Editing a minibinder against a DUF982 domain-containing protein

The target is a DUF982 domain-containing protein from Mesorhizobium.

Target sequence: MMDNKPFEKPVVVELGHVGKYREIRSTQETAECLMTVWPLNRGPRHRDALDTCLKVLEGYRSTADARRALVEAAKESDVLVPEERLSDGRLPEDKLPEGKLPQGKLH

Starting binder sequence: MSEEEKEFIRKVLVFLAKLYEKYGDPSEEELEEIAEEAEELIEEEGKKILDEEEIEFYKRNIRSVVMEVYHDLLARLLRYFRENQ

In silico complex, binder last:
Amino acid sequence: MMDNKPFEKPVVVELGHVGKYREIRSTQETAECLMTVWPLNRGPRHRDALDTCLKVLEGYRSTADARRALVEAAKESDVLVPEERLSDGRLPEDKLPEGKLPQGKLH
Amino acid sequence: MSEEEKEFIRKVLVFLAKLYEKYGDPSEEELEEIAEEAEELIEEEGKKILDEEEIEFYKRNIRSVVMEVYHDLLARLLRYFRENQ
């Protein structure tokens, strides 16, 4: 019932506009995103994730289960931002630099 | 996500929860009414913080969620959200 503990590591998804990233940090936030901003190309993993979120919030499943279900729903809809694309485990930012990126002039 | 967008999302979900309680086990016609009302709320509240493209994204998504047959699960989650804001 009160089991809305934060995930050990947030899940980052790209929803809406290209480059619009959202960090999802808890079971409650997972359910909120699944119910409001999830892509139209959803499938059984979307339903599985909603069901898992409810069970976690009711105290029958772990927050790790909700996180795992969210990742599967995000993969299904092709919106998951992989962890290896995240600097320091954060949202992908424009890694092109405060001017560090040479455009052939700044080398 | 901004705190303003999070508040917007919560407002939409609380509104949906109230609509589902009002209709109980909604008919297909009542689901269409719920979807229309939710879209109107998204337009009204969303224009305060979102651009038009984002508003249309939310409207399409909320309609899809309302019209798909998840409503037993959705109703239980919406009730949870209303009770545990």
């Amino acid at each position: 019932m009160m089991d809305n503990k934060p995930f050990e590591k947030p899940v980052v998804v790209e929803l809406g506009h290209v480059g619009k990233y959202r960090e999802i940090r808890s079971t409650q936030e997972t359910a909120e995103c699944l119910m409001t901003v999830w892509p139209l190309n959803r499938g059984p993993r979307h339903r599985d994730a909603l069901d898992t979120c409810l069970k976690v919030l009711e105290g029958y499943r772990s927050t790790a289960d909700a996180r795992r279900a969210l990742v599967e729903a995000a993969k299904e809809s092709d919106v998951l931002v992989p962890e290896e694309r995240l600097s320091d485990g954060r949202l992908p930012e424009d890694k092109l630099p405060e001017g560090k990126l040479p455009q052939g002039k700044l080398h | 996500m901004s705190e303003e967008e999070k508040e917007f999302i919560r407002k939409v979900l609380v509104f949906l929860a109230k609509l589902y309680e009002k209709y109980g086990d909604p008919s297909e016609e009542e689901l269409e009414e719920i979807a229309e009302e939710a879209e109107e709320l998204i337009e009204e509240e969303g224009k305060k913080i979102l651009d038009e493209e984002e508003i249309e994204f939310y409207k399409r998504n909320i309609r899809s969620v309302v019209m798909e047959v998840y409503h037993d699960l959705l109703a239980r989650l919406l009730r949870y959200f209303r009770e545990n804001q």

All structures and outcomes here are computed predictions, and no binding was measured.

1. True or false: would the binder edit R60M boost predicted affinity for the target? Result: False; predicted affinity stays about level, and the edit is not kept. In helix 3, arginine only grazes target L40, whereas the nonpolar methionine rests against it. Binder N61 meanwhile loses its hydrogen bond to the backbone of target V37, which may cancel the gain.

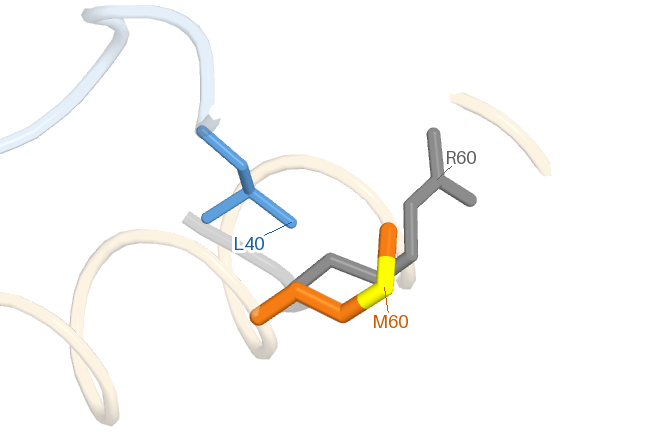
R60M is shown beside target L40, with the old side chain gray, the new one orange and the target's residues blue. The close-ups each come from a single predicted structure, whose polar contacts are dashed; some don't hold up in repeat predictions, and the text doesn't count them.

2. Is predicted binding gained or reduced with N61F? Result: Reduced, so the edit is dropped. This helix 3 asparagine hydrogen-bonds to the backbone of target V37 and W38. Phenylalanine touches the whole target stretch from L34 to L40, plus R42, but makes neither bond. A bulky ring seems a poor substitute for a compact polar group beside the target's backbone.

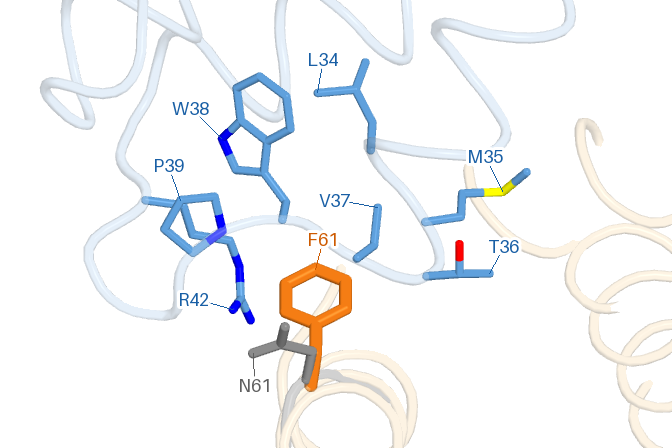
N61F is shown with target L34 through P39 and R42.

3. How does E68D/L78K compare with the best design so far? Result: It is predicted to perform far worse and is discarded. Beforehand, E68 in helix 3 forms a salt bridge with target R42, and L78 in helix 4 brushes target M35. The variant cannot be placed reliably on the target, so no new contacts explain the loss or single out either edit.

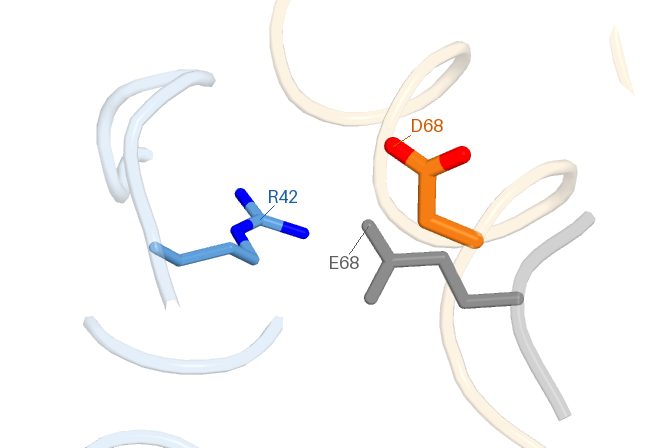
E68D is shown with target R42.

4. Judge the E5D/L73V variant: does predicted binding drop? Result: No, it holds roughly steady, and neither edit is kept. Shortening E5 in helix 1 removes salt bridges to target K20 and R22. In helix 4, valine still reaches target L50 but gives up leucine's contacts with target D51 and L54. Binder E53 also loses a hydrogen bond to target H17. These contacts appear dispensable here.

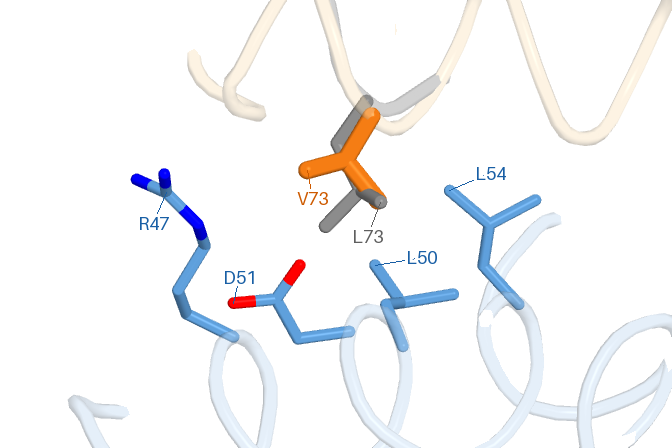
L73V is shown with target R47, L50, D51 and L54.

5. True or false: would N61S boost predicted affinity? Result: True, predicted affinity goes up, and N61S is carried forward. Serine keeps the hydrogen bond to the backbone of target W38 and still lies against target V37, though no longer bonded to it. Binder F57 gains contact with target P39. The small hydroxyl side chain may let helix 3 settle more comfortably while still pairing with the target's backbone.

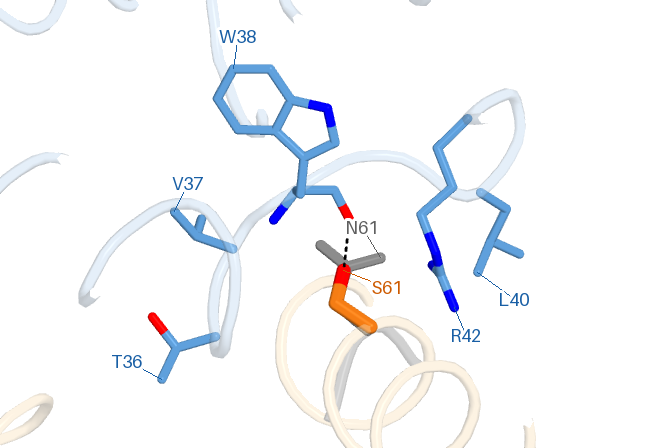
N61S is shown with target T36, V37, W38, L40 and R42.

6. Is modelled binding gained or reduced with F57H/V65L? Result: Gained, and both helix 3 edits are kept. Histidine retains phenylalanine's contacts with target G16 and V37, leaves target P39, and adds a hydrogen bond to the V37 backbone. Leucine, like valine, meets target M35. Binder S61 now bonds to target R42 as binder S64 and E68 release it, and binder Y80 bonds to the backbone of target L57. A polar ring plausibly suits position 57, but neither edit is tested alone.

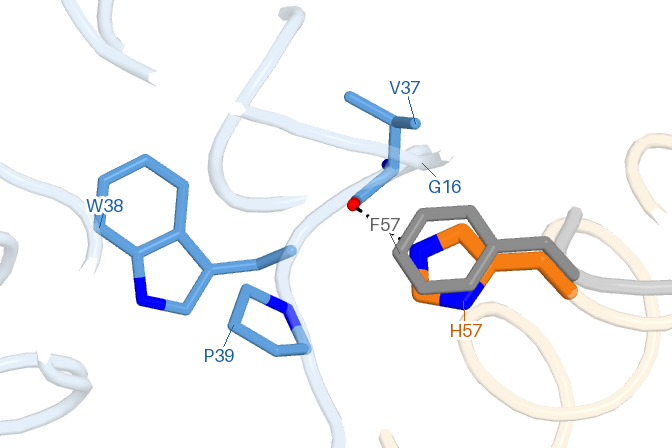
F57H is shown with target G16, V37, W38 and P39.

7. How does L73F/L77F fare against the best design so far? Result: It is predicted to underperform by a wide margin, so both helix 4 leucines stay. F73 touches target L50, D51 and L54, just as leucine does. F77 keeps target M35, L50 and L54 and adds A31, C53 and L57. Two rings may crowd this largely nonpolar surface despite touching more of it, though their separate effects are unknown.

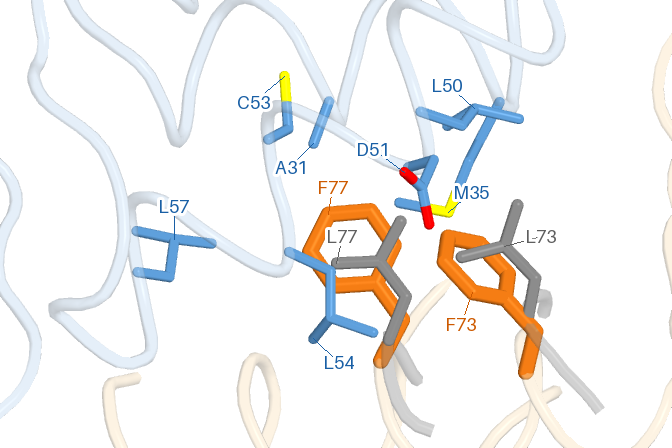
L73F/L77F is shown with target A31, M35, L50, D51, C53, L54 and L57.

8. Judge the E37Q/V69T variant: does predicted binding drop? Result: No, it climbs, and both edits are carried forward. Binder position 37, in helix 2, has no lasting target contact before or after. Binder loop residue V69 skims target H46 and L50, while threonine skims only L50. Binder Y80 loses its bond to the backbone of target L57. The contacts do not explain this improvement.

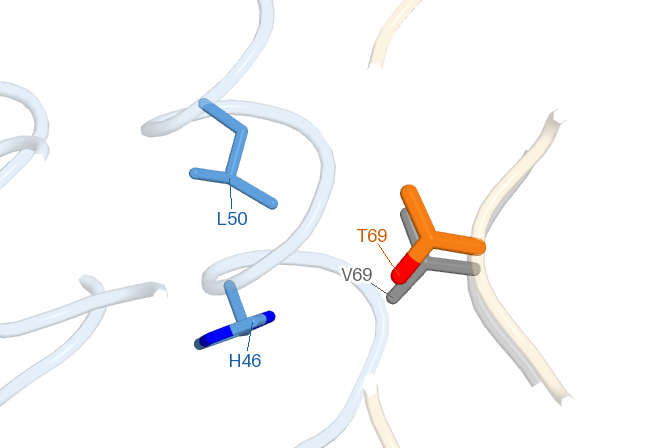
V69T is shown with target H46 and L50.

9. True or false: would E5Y/S61Q raise predicted affinity? Result: False; predicted affinity falls sharply, and the variant is set aside. Tyrosine gives up E5's salt bridges to target K20 and R22. Glutamine still bonds to target W38 and R42 but trades serine's bond to the target T36 backbone for one to V37. Binder H57 loses its hold on target V37, and binder R10 its salt bridge to target E32. Since variant 4 tolerates losing the E5 bridges, the longer side chain at 61 is a plausible cause, although tyrosine may contribute.

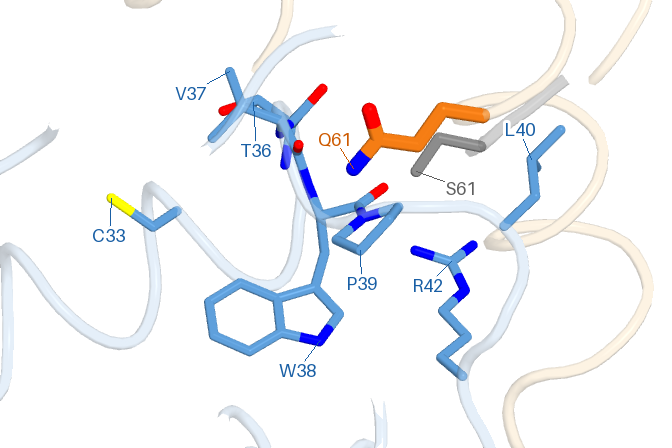
S61Q is shown with target C33, T36 through L40, and R42.

10. Is computed binding gained or reduced with Y70D/F81H? Result: Neither; it is essentially unchanged, and the edits are not kept. Aspartate at binder loop position 70 loses tyrosine's contact with target R47. In helix 4, histidine keeps phenylalanine's contacts with target Q28 and E32 but not A31 and M35. Binder L78 now leans on target M35, perhaps compensating.

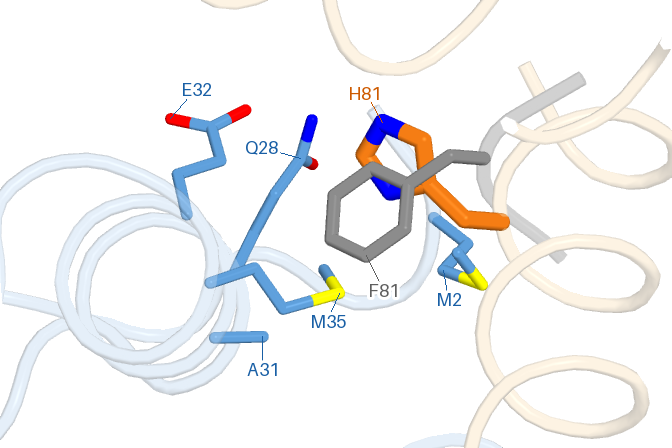
F81H is shown with target M2, Q28, A31, E32 and M35.

11. How does I9K/F81I compare with the best design so far? Result: It is predicted to roughly match that design, which stays in place. In helix 1, lysine preserves isoleucine's contacts with target E32 and T36 but brings a positive charge near target R22. I81 retains only target M35, and binder Y58 loses its hydrogen bond to target R22. The broad reach of binder F81 again seems optional.

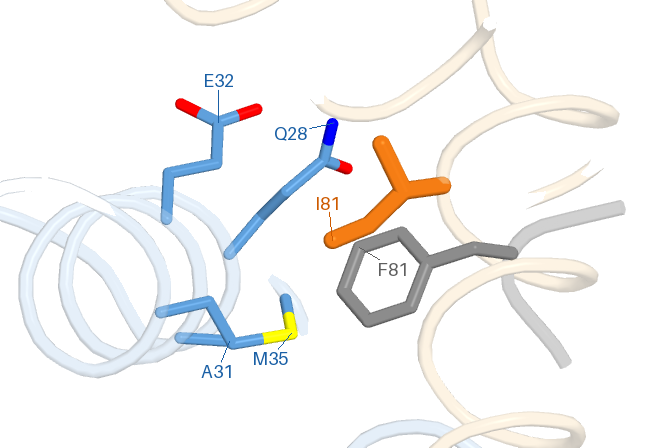
F81I is shown with target Q28, A31, E32 and M35.

12. Judge the I9H variant: does predicted binding drop? Result: No, it rises, and I9H is kept. Histidine holds on to target E32 and T36 and also reaches V37. Binder K6, L77 and L78 gain contacts with target R22, C53 and M35, respectively. In exchange, binder E5 and Y58 lose their polar links to target R22, and binder I62 leaves target T36. A flat, polar, mostly neutral ring may suit this partly charged patch better than isoleucine or lysine does.

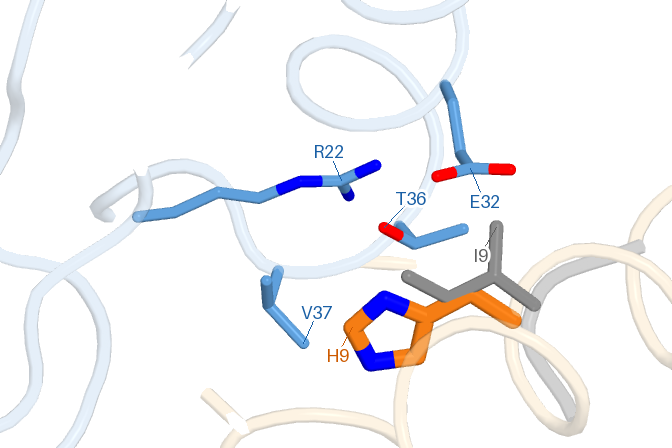
I9H is shown with target R22, E32, T36 and V37.

13. True or false: would Y58A/S61G boost predicted affinity? Result: False; predicted affinity goes down, and both helix 3 edits are dropped. Alanine loses tyrosine's packing against target T36 and V37. Glycine bonds to target R42 through its own backbone but lacks serine's bonds to the backbone of target T36 and W38. Binder H57 also parts from target V37, and binder H9 from target E32. Either truncation could deprive the helix of support.

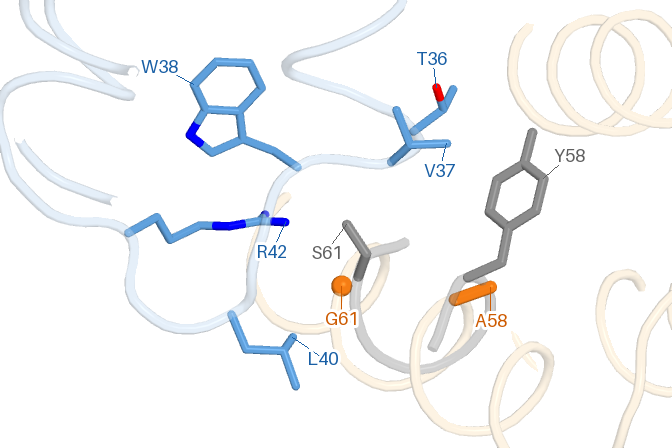
Y58A/S61G is shown with target T36, V37, W38, L40 and R42.

14. Is predicted binding gained or reduced with D51E/F81V? Result: Neither; it stays about the same, and the edits are left behind. Binder loop residue D51 only brushes target H17, and glutamate has no lasting contact. Valine merely skims target Q28, E32 and M35, which phenylalanine covers, and binder H9 loses target E32. Position 81 appears to tolerate even a small side chain.

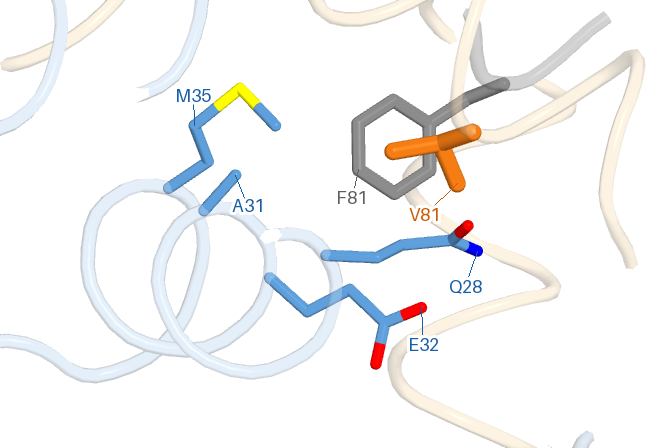
F81V is shown with target Q28, A31, E32 and M35.

15. How does K6R/E7R fare against the best design so far? Result: It is expected to perform about equally and is not adopted. In helix 1, R6 lies against target R22 as lysine does, now with like charges close together. Binder position 7 stays clear of the target either way. Binder H57 gains contact with target P39 and binder Y80 bonds to the backbone of target L57, with no evident net benefit.

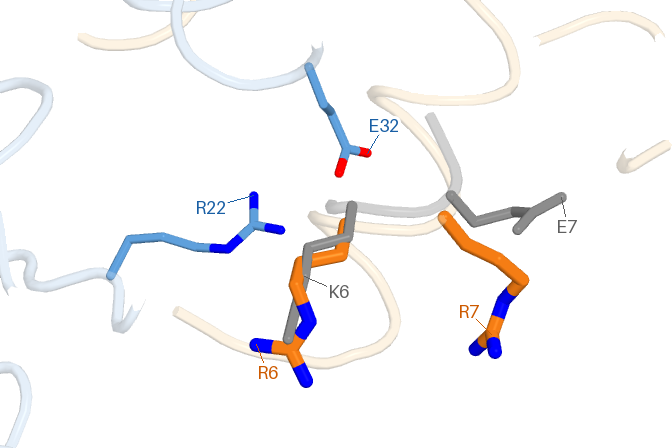
K6R/E7R is shown with target R22 and E32.

16. Judge the L13I/S61Y variant: does predicted binding drop? Result: Yes, it drops steeply, and the variant is discarded. In helix 1, isoleucine keeps leucine's contacts with target E32, M35 and T36. Tyrosine replaces serine's hydrogen bonds to target T36, W38 and R42 with bonds to target H46 and the L34 backbone, and packs widely nearby. Binder H57 loses target V37, and binder H9 loses target E32. Bulk at 61 is the likelier cause, as N61F suggests, though L13I is not ruled out.

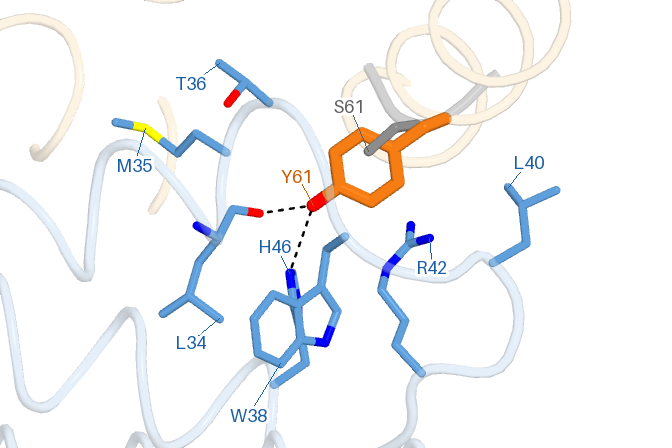
S61Y is shown with target L34, M35, T36, W38, L40, R42 and H46.

17. True or false: would E30D raise predicted affinity? Result: False; predicted affinity stays roughly level, and the edit is not kept. Neither acid at this helix 2 position makes lasting contact with the target, although binder H57 picks up target P39. Little effect is expected from an edit that preserves charge away from the interface.

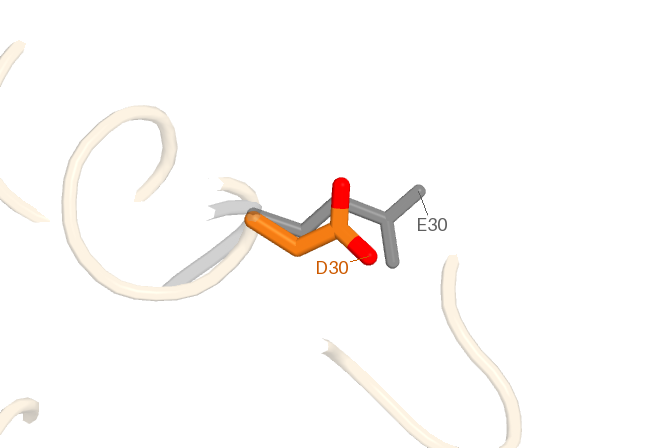
E30D is shown with no target residue near enough to draw.

18. Is modelled binding gained or reduced with E54D/S61N? Result: Greatly reduced, so neither edit is kept. In helix 3, aspartate preserves the salt bridge to target K20 and adds contact with target H17. Asparagine still bonds to target T36 and R42 but swaps serine's bond to the target W38 backbone for one to M35. Binder E5 and E53 gain contacts, while binder K6 and L77 lose some. The outcome fits the preference for serine in variant 5, but E54D may share responsibility.

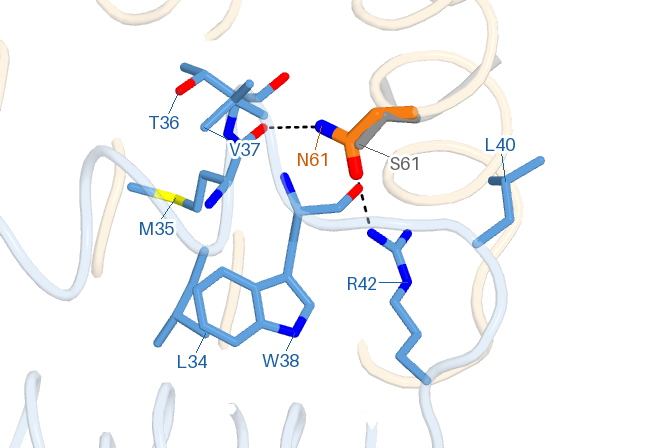
S61N is shown with target L34 through W38, L40 and R42.

The best design overall is variant 12, which carries I9H/E37Q/F57H/N61S/V65L/V69T. It is predicted to bind far better than the starting design, and its interface is modelled with confidence.

Final binder sequence: MSEEEKEFHRKVLVFLAKLYEKYGDPSEEELEEIAEQAEELIEEEGKKILDEEEIEHYKRSIRSLVMETYHDLLARLLRYFRENQ

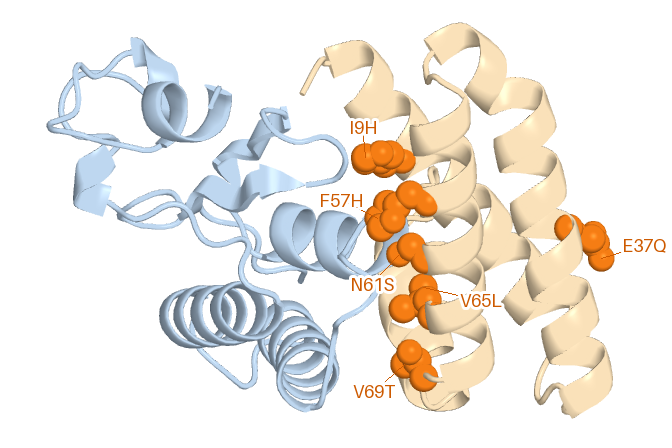
The final complex is shown with the target pale blue, the binder pale orange and the side chains that differ from the start as orange spheres.

The predictions favor a binder that fits closely around target M35 through R42. The clearest preference is for serine at binder position 61, small yet able to bond to target R42 and the backbone of target T36 and W38. Histidine is favored at binder position 9, against target E32, T36 and V37. Binder H57 and Y58 add polar rings beside target V37, though their individual worth is untested.

Nonpolar packing completes the modelled interface. Binder leucines 13, 65, 74, 77 and 78 surround target M35, and leucines 73 and 77 cover target L50 and L54. Salt bridges join binder E5 and E54 to target K20, binder R10 to target E32, and binder R76 to target E58. Binder position 81 accepts several side chains.

The predictions argue against anything larger than serine at 61, against paired phenylalanines at 73 and 77, and against Y58A/S61G and E68D/L78K. On this target they favor side chains that fit the available space over those that simply touch more residues.